Researcher: The target is a bacterial cytidine deaminase: MPCSEDCKAGGVGSALVSHTGAVYTGLCIDTSSSLGFCAEHAAIADMLKHRETRIAGIVAVSCHGTIFPPCGRCRELIRQVDPANWHTRVLVAEGVVLPLCELLPYGKASEPPQLGA

The starting minibinder is: DLFDKAYRLIKLFSGHSGVNFAASAMAVYRDVERGVSAEEAFERMRRYAGRTFTDEEREEFIEEFRRRFLA

Predicted structure:
């Protein structure tokens, strides 16, 4: 979705399901000066607005149906939001579901699972 | 894995944007885990799809949901 010449949104979309079964969504924002953020960040912000922190599962998908694994910043964000997210199920490719701990075995904090930065 | 199966079911129905695709798949995954009927799962999923479905598409979804998740 074009916004302006310097900004596009929604080339990647993300959804997550929380521990309680609620679905939250987000779109990526891409800009010329790297001011945007990943779709997973937006989905997590949506969840946090509803006062939930535990993610059961999360995926990011392009507008063409291609699964994208989370970038390193998104992996850290998921982990740091709640220690229980050590076990969040992440669909990283067709047929490949991995827990967050396998995608980020050594986070920024000294002890997993830990909220820190 | 139920998460992957939910994604594959939604993939059969083209015309989704990325966020609508992801949200539809999440809704199906949640509803399979919670034992929701195929008909109710369709009604819940289509709220996220960002488009309308034909009667033929609805029946295909219900058939595939039952085949893939309700053995």
């Amino acid at each position: 979705m074009p916004c302006s010449e310097d900004c596009k949104a929604g080339g990647v979309g993300s959804a997550l399901v929380s521990h309680t079964g609620a679905v939250y969504t987000g779109l990526c924002i891409d800009t010329s000066s790297s001011l945007g953020f990943c779709a997973e960040h937006a989905a997590i912000a949506d969840m946090l607005k509803h006062r939930e922190t535990r993610i059961a599962g999360i995926v990011a998908v392009s507008c063409h149906g291609t699964i994208f694994p989370p970038c390193g910043r998104c992996r850290e964000l998921i982990r740091q939001v709640d220690p229980a997210n050590w076990h969040t199920r992440v669909l990283v490719a067709e047929g490949v579901v991995l827990p967050l701990c396998e995608l980020l075995p050594y986070g920024k904090a000294s002890e997993p699972p830990q909220l820190g930065a | 894995d139920l998460f992957d199966k939910a994604y594959r079911l939604i993939k059969l129905f083209s015309g989704h944007s990325g966020v609508n695709f992801a949200a539809s798949a999440m809704a199906v995954y949640r509803d399979v885990e919670r034992g929701v009927s195929a008909e109710e799962a369709f009604e819940r999923m289509r709220r996220y799809a960002g488009r309308t479905f034909t009667d033929e598409e609805r029946e295909e979804f219900i058939e595939e949901f039952r085949r893939r998740f309700l053995a």

Modeller: All structures and binding outcomes here are computed, and none is measured.

Researcher: Binder R34, in helix 2, hydrogen-bonds to the backbone of target T20, and binder Y48, in helix 3, rests on target V23. Briefly: R34->E with Y48->R, and binding?

Modeller: The pair impairs predicted binding. Neither new residue keeps a steady contact, and binder R30 loses its bond to target G21. These losses probably matter, though neither substitution can be singled out.

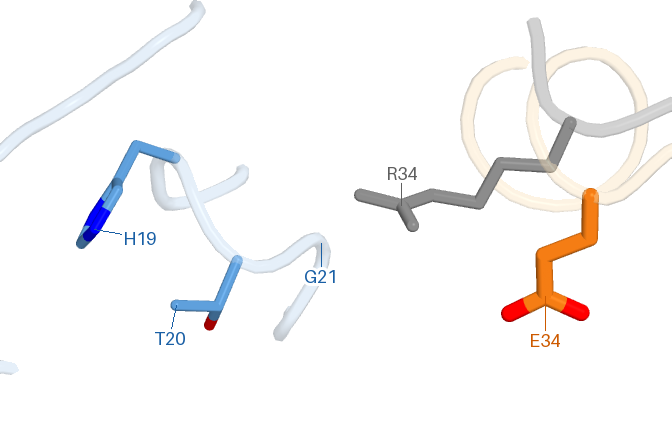
R34->E near target H19, T20 and G21, with the old side chain gray, the new one orange and target residues blue. In every panel, a dashed line is a polar contact in that particular model; the text follows the consensus of the predictions, so the two can differ.

Researcher: Binder N20 and S24, in helix 2, make no steady target contact. Are N20->H and S24->A tolerated together?

Modeller: No, predicted affinity falls. The replacements form no stable contacts either, so the interface offers no explanation.

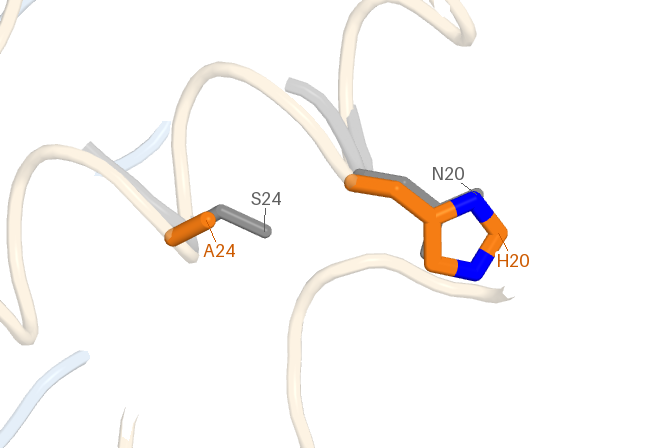
N20->H and S24->A, with no target residue close enough to draw.

Researcher: Binder F3, in helix 1, covers target G57 to V59, R89, L91 and V97. Binder M26, in helix 2, shares G57 to V59 and reaches target A15 to V17 and V23. Gain, loss or no change from F3->W with M26->H?

Modeller: A large predicted loss, with no reliable binding pose. Tryptophan may crowd this largely hydrophobic strand surface, or histidine may be too polar for it.

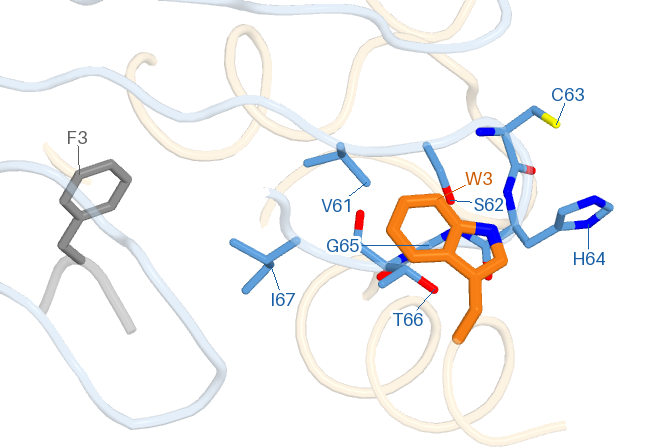
F3->W laid onto the earlier pose, with target V61 to I67.

Researcher: In helix 2, binder A22 sits against target S14 and A15, while binder A23 grazes target A15, V23 and T25. What happens with A22->L and A23->E?

Modeller: Predicted binding decreases sharply, and the placement becomes uncertain. Small side chains probably let this helix lie close to the target's strands.

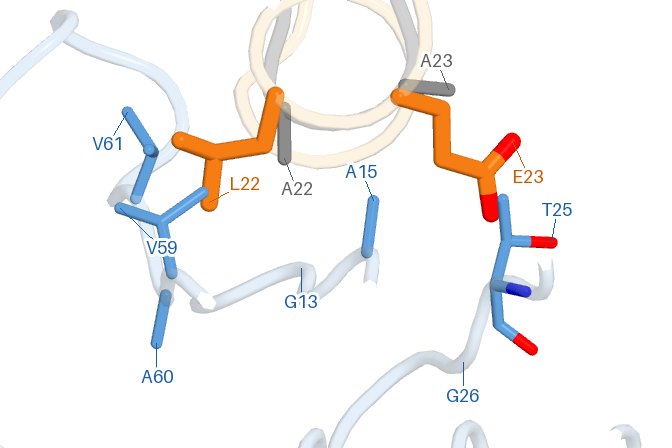
A22->L and A23->E laid onto the earlier pose, near target A15, T25, V59 and V61.

Researcher: Binder R30, in helix 2, contacts target V17 and G21 and hydrogen-bonds to the G21 backbone. In brief, how does R30->E affect binding?

Modeller: It impairs it in the prediction. The packing stays but the bond goes, probably because glutamate cannot donate a hydrogen bond to a backbone carbonyl as arginine can.

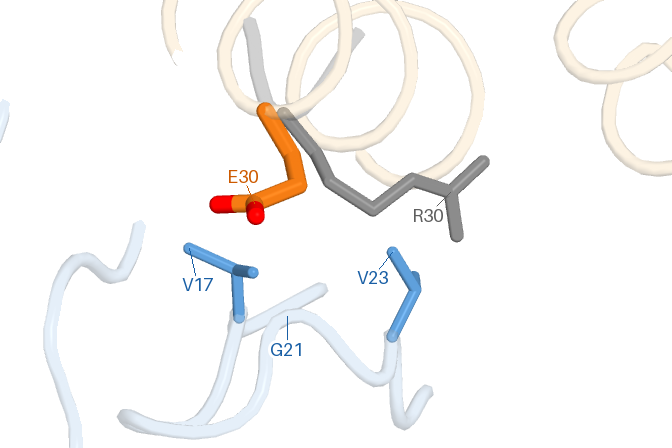
R30->E beside target V17, G21 and V23.

Researcher: Binder F21, in helix 2, lies against target V61 and G65. Is F21->R tolerated without loss of affinity?

Modeller: Yes, and predicted affinity even improves, so this variant becomes the reference. Arginine only brushes those residues, but binder F3, K11 and V19 gain packing against target V90, E94 and G13, respectively. Removing the ring may let the binder settle better.

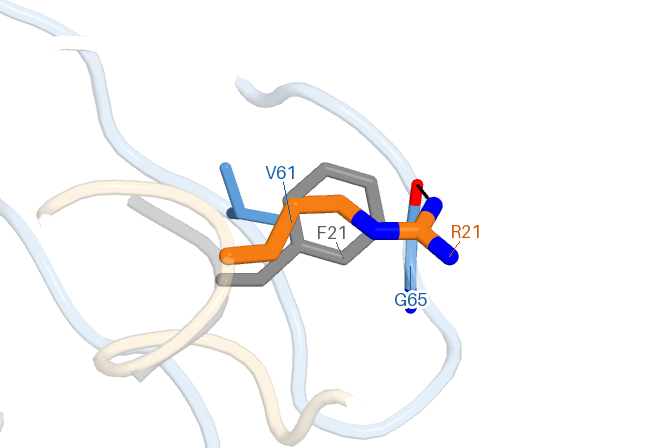
F21->R beside target V61 and G65.

Researcher: Binder F3 now spans target G57 to V59, R89 to L91 and V97, while binder K5, also in helix 1, has no steady partner. Gain, loss or no change from F3->L with K5->E?

Modeller: A predicted gain, and both substitutions join F21->R in the reference. Leucine keeps target R89, L91 and V97, while binder M26 picks up target G57 and I58. The smaller side chain may leave methionine more room, but E5 could contribute despite lacking a steady contact.

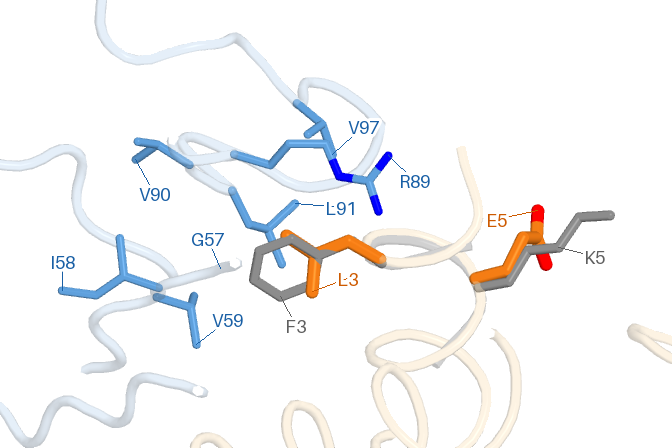
F3->L and K5->E, with target G57 to V59, R89 to L91 and V97.

Researcher: Suppose Y48->E replaces the binder ring resting on target V23. What happens to binding?

Modeller: Predicted binding stays put, as does the reference. Glutamate still reaches V23, suggesting the ring is dispensable, although binder A22 loses contact with target S14.

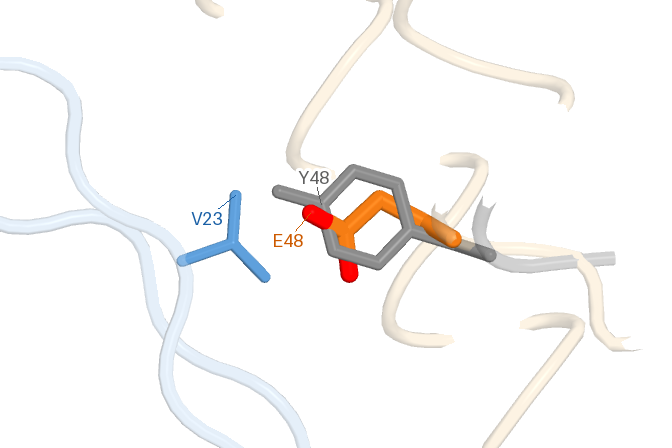
Y48->E beside target V23.

Researcher: Binder M26 bridges target A15 to V17, V23 and G57 to V59. Briefly: M26->S and binding?

Modeller: It severely impairs predicted binding, leaving no dependable pose. Small, polar serine probably leaves the hydrophobic centre of the interface unfilled.

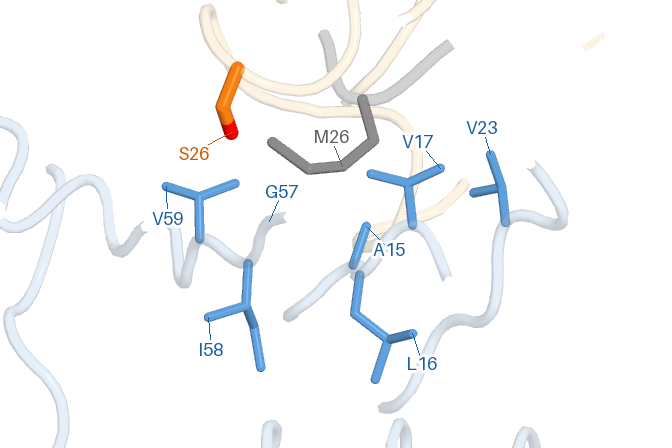
M26->S laid onto the earlier pose, with target A15 to V17, V23 and G57 to V59.

Researcher: At that same binder methionine, is M26->L tolerated?

Modeller: Yes, with predicted affinity about unchanged, and the reference keeps methionine. Leucine retains target A15 to V17, G57 and V59, though not V23 or I58. Comparable hydrophobic bulk seems sufficient.

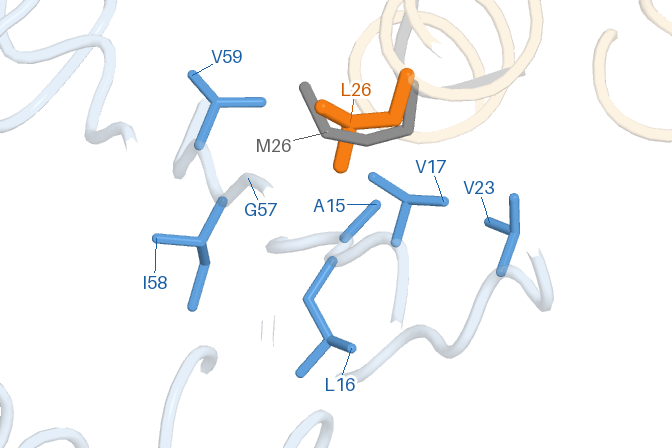
M26->L among target A15 to V17, V23 and G57 to V59.

Researcher: Binder D4, in helix 1, touches target G95 and hydrogen-bonds to its backbone. Gain, loss or no change from D4->I?

Modeller: No real change is predicted, so D4 stays. Isoleucine gives up the bond but lies along target G95, V96 and V97, which plausibly compensates.

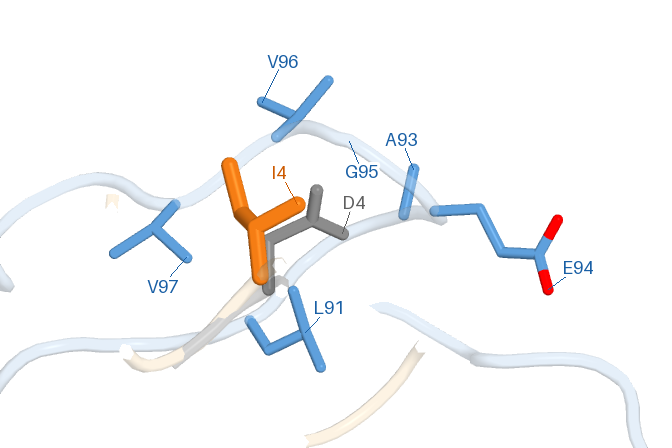
D4->I beside target G95, V96 and V97.

Researcher: Returning to the binder tyrosine on target V23, what happens with Y48->H?

Modeller: Predicted binding holds steady, and the reference keeps tyrosine. Histidine also meets V23, so this contact seems undemanding.

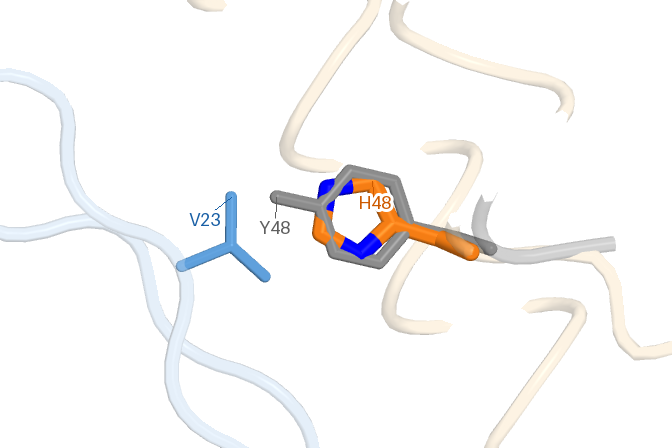
Y48->H beside target V23.

Researcher: Binder D4 bonds to target G95, and binder A23 skims target A15, V23 and T25. In short, what do D4->R and A23->K do to binding?

Modeller: They greatly impair it in the prediction. Arginine touches G95 without the bond, and lysine presses on T25. Binder Y7 loses its bond to target G65, and binder L3 leaves target L91. Since isoleucine drops the G95 bond harmlessly, the long, charged side chains may instead be displacing the binder.

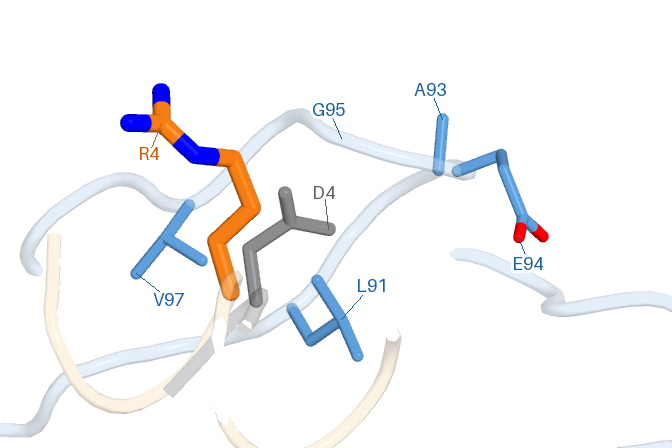
D4->R near target L91, E94, G95 and V97.

Researcher: Binder L3 contacts target R89, L91 and V97, while binder G18 just reaches target V61 to C63. Are L3->F and G18->A tolerated together?

Modeller: No, predicted affinity is lost. Phenylalanine extends to target G57 to V59, and alanine settles against V61 to C63. However, binder V19 loses target G13 and L27, and binder Y7 trades target E94 for V61. Added bulk may gain local contacts at the expense of overall fit.

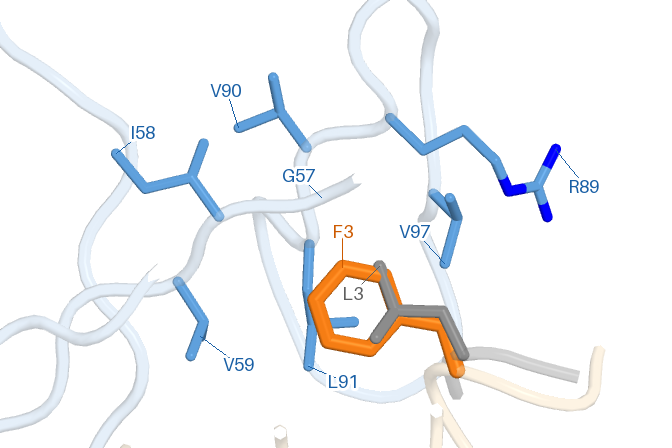
L3->F with target G57 to V59, R89 to L91 and V97.

Researcher: Take binder L3 again, on target R89, L91 and V97, and binder R30, bonded to target G21. Gain, loss or no change from L3->F with R30->E?

Modeller: A large predicted loss. The G21 bond disappears, and phenylalanine takes target G57 and I58 as binder M26 loses them. R30->E alone was harmful earlier, and competition with methionine may add to the damage.

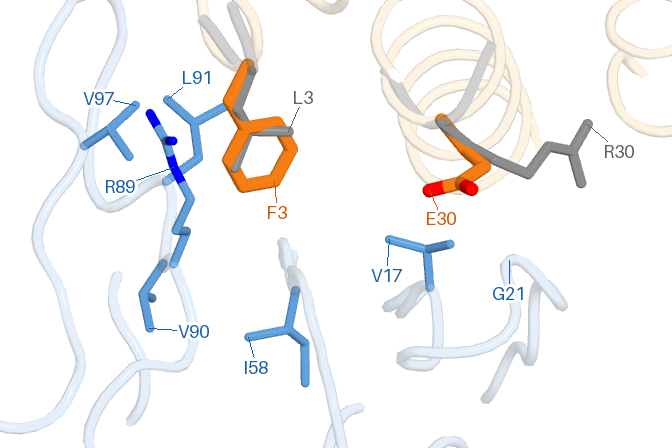
L3->F and R30->E, with target V17, G21, I58, R89 and L91.

Researcher: Binder A22 meets target S14 and A15. Binder Y29, also in helix 2, rests on target V17 and R89 and hydrogen-bonds to R89. What follows from A22->M with Y29->F?

Modeller: Predicted binding decreases. Methionine reaches target V59, V61 and I67 instead, and binder Y7 loses its bond to target G65. Phenylalanine keeps its packing and adds target A56, but lacks the hydroxyl to bond with R89. Crowding or the missing bonds could be responsible.

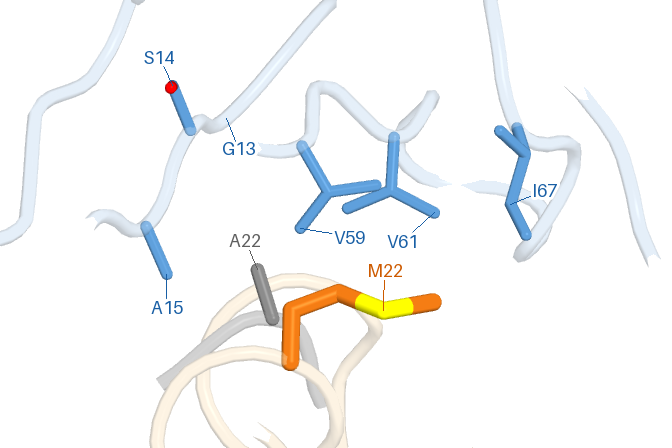
A22->M near target S14, A15, V59, V61 and I67.

Researcher: Binder L3 sits on target R89, L91 and V97, and binder D4 bonds to target G95. Briefly: L3->Y with D4->G, and binding?

Modeller: They badly impair predicted binding, although tyrosine bonds to the backbone of target I58 and V59. Glycine gives up G95, and binder M26 loses I58. The ring may intrude on methionine, or glycine may loosen helix 1.

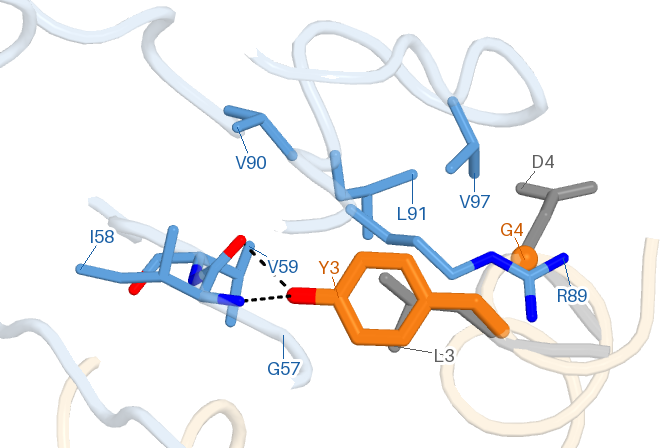
L3->Y and D4->G, with target I58, V59, R89, L91 and V97.

Researcher: Binder D1, in the N-terminal loop, touches target V97. Is D1->L tolerated?

Modeller: No, predicted affinity drops. Leucine makes only glancing contact with V97, and binder Y7 loses target E94. Aspartate may help by stabilising the start of helix 1 or complementing nearby target R89.

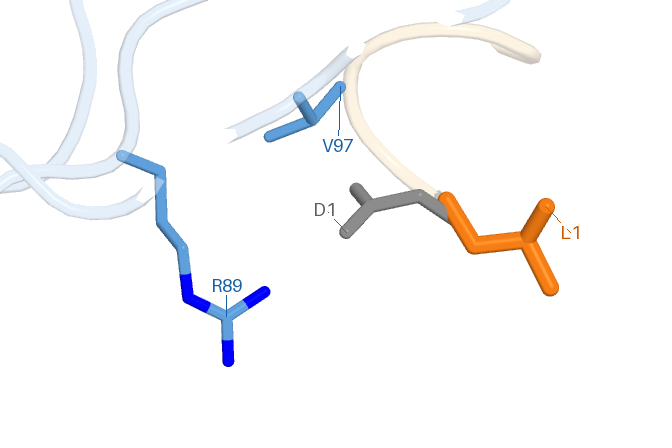
D1->L near target R89 and V97.

Researcher: Binder R34 bonds to the backbone of target T20, and binder Y48 rests on target V23. Gain, loss or no change from R34->Y with Y48->M?

Modeller: A predicted loss. Tyrosine bonds to the backbone of target G21 instead, while methionine keeps V23. Because position 48 accepts glutamate and histidine, losing R34 is the likelier cause, though it is never changed alone.

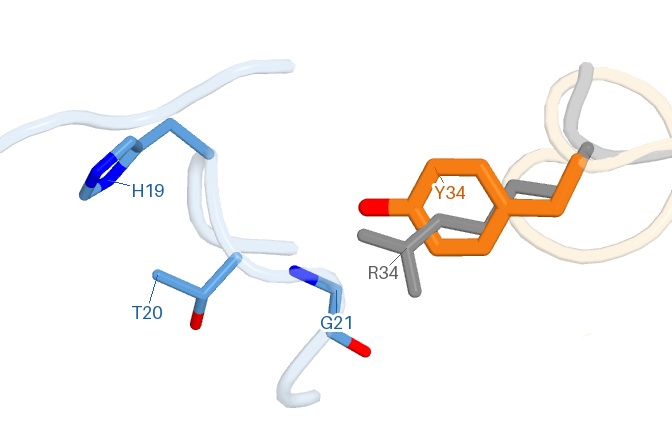
R34->Y beside target H19, T20 and G21.

Researcher: Which design is best overall?

Modeller: The reference carrying F3->L, K5->E and F21->R, with a confident modelled interface and far better predicted binding than the start: DLLDEAYRLIKLFSGHSGVNRAASAMAVYRDVERGVSAEEAFERMRRYAGRTFTDEEREEFIEEFRRRFLA

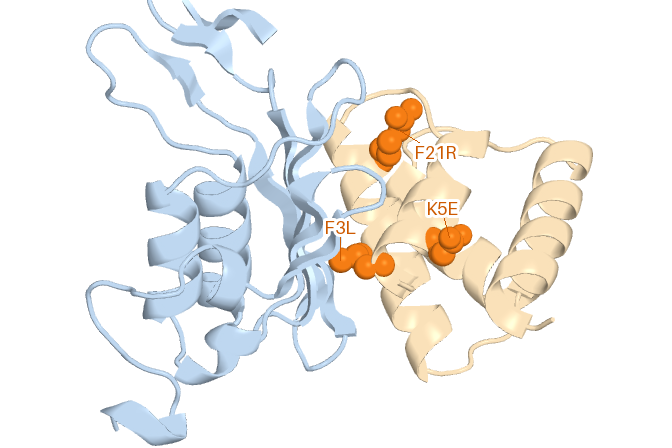
The final complex, with the target pale blue, the binder pale orange and side chains differing from the start as orange spheres.

Researcher: What does this target want from a binder?

Modeller: The predictions favor hydrophobic side chains of moderate size against its strands: methionine or leucine at binder position 26, over target A15 to V17 and V59, and probably leucine at position 3, over target L91 and V97. Small residues seem best at binder positions 22 and 23, and arginine beats phenylalanine at 21.

Around that core, they favor keeping binder D1 and the backbone bonds from binder R30 to target G21 and, less certainly, binder R34 to target T20. The best model also pairs binder Y7 with target G65, binder K11 with target E94, and binder Y29 and E33 with target R89. Binder positions 4 and 48 allow some variety.

The predictions argue against a small polar residue at binder position 26, glutamate at 30 and, on evidence from paired substitutions only, aromatic rings at 3 or bulk at 22 and 23.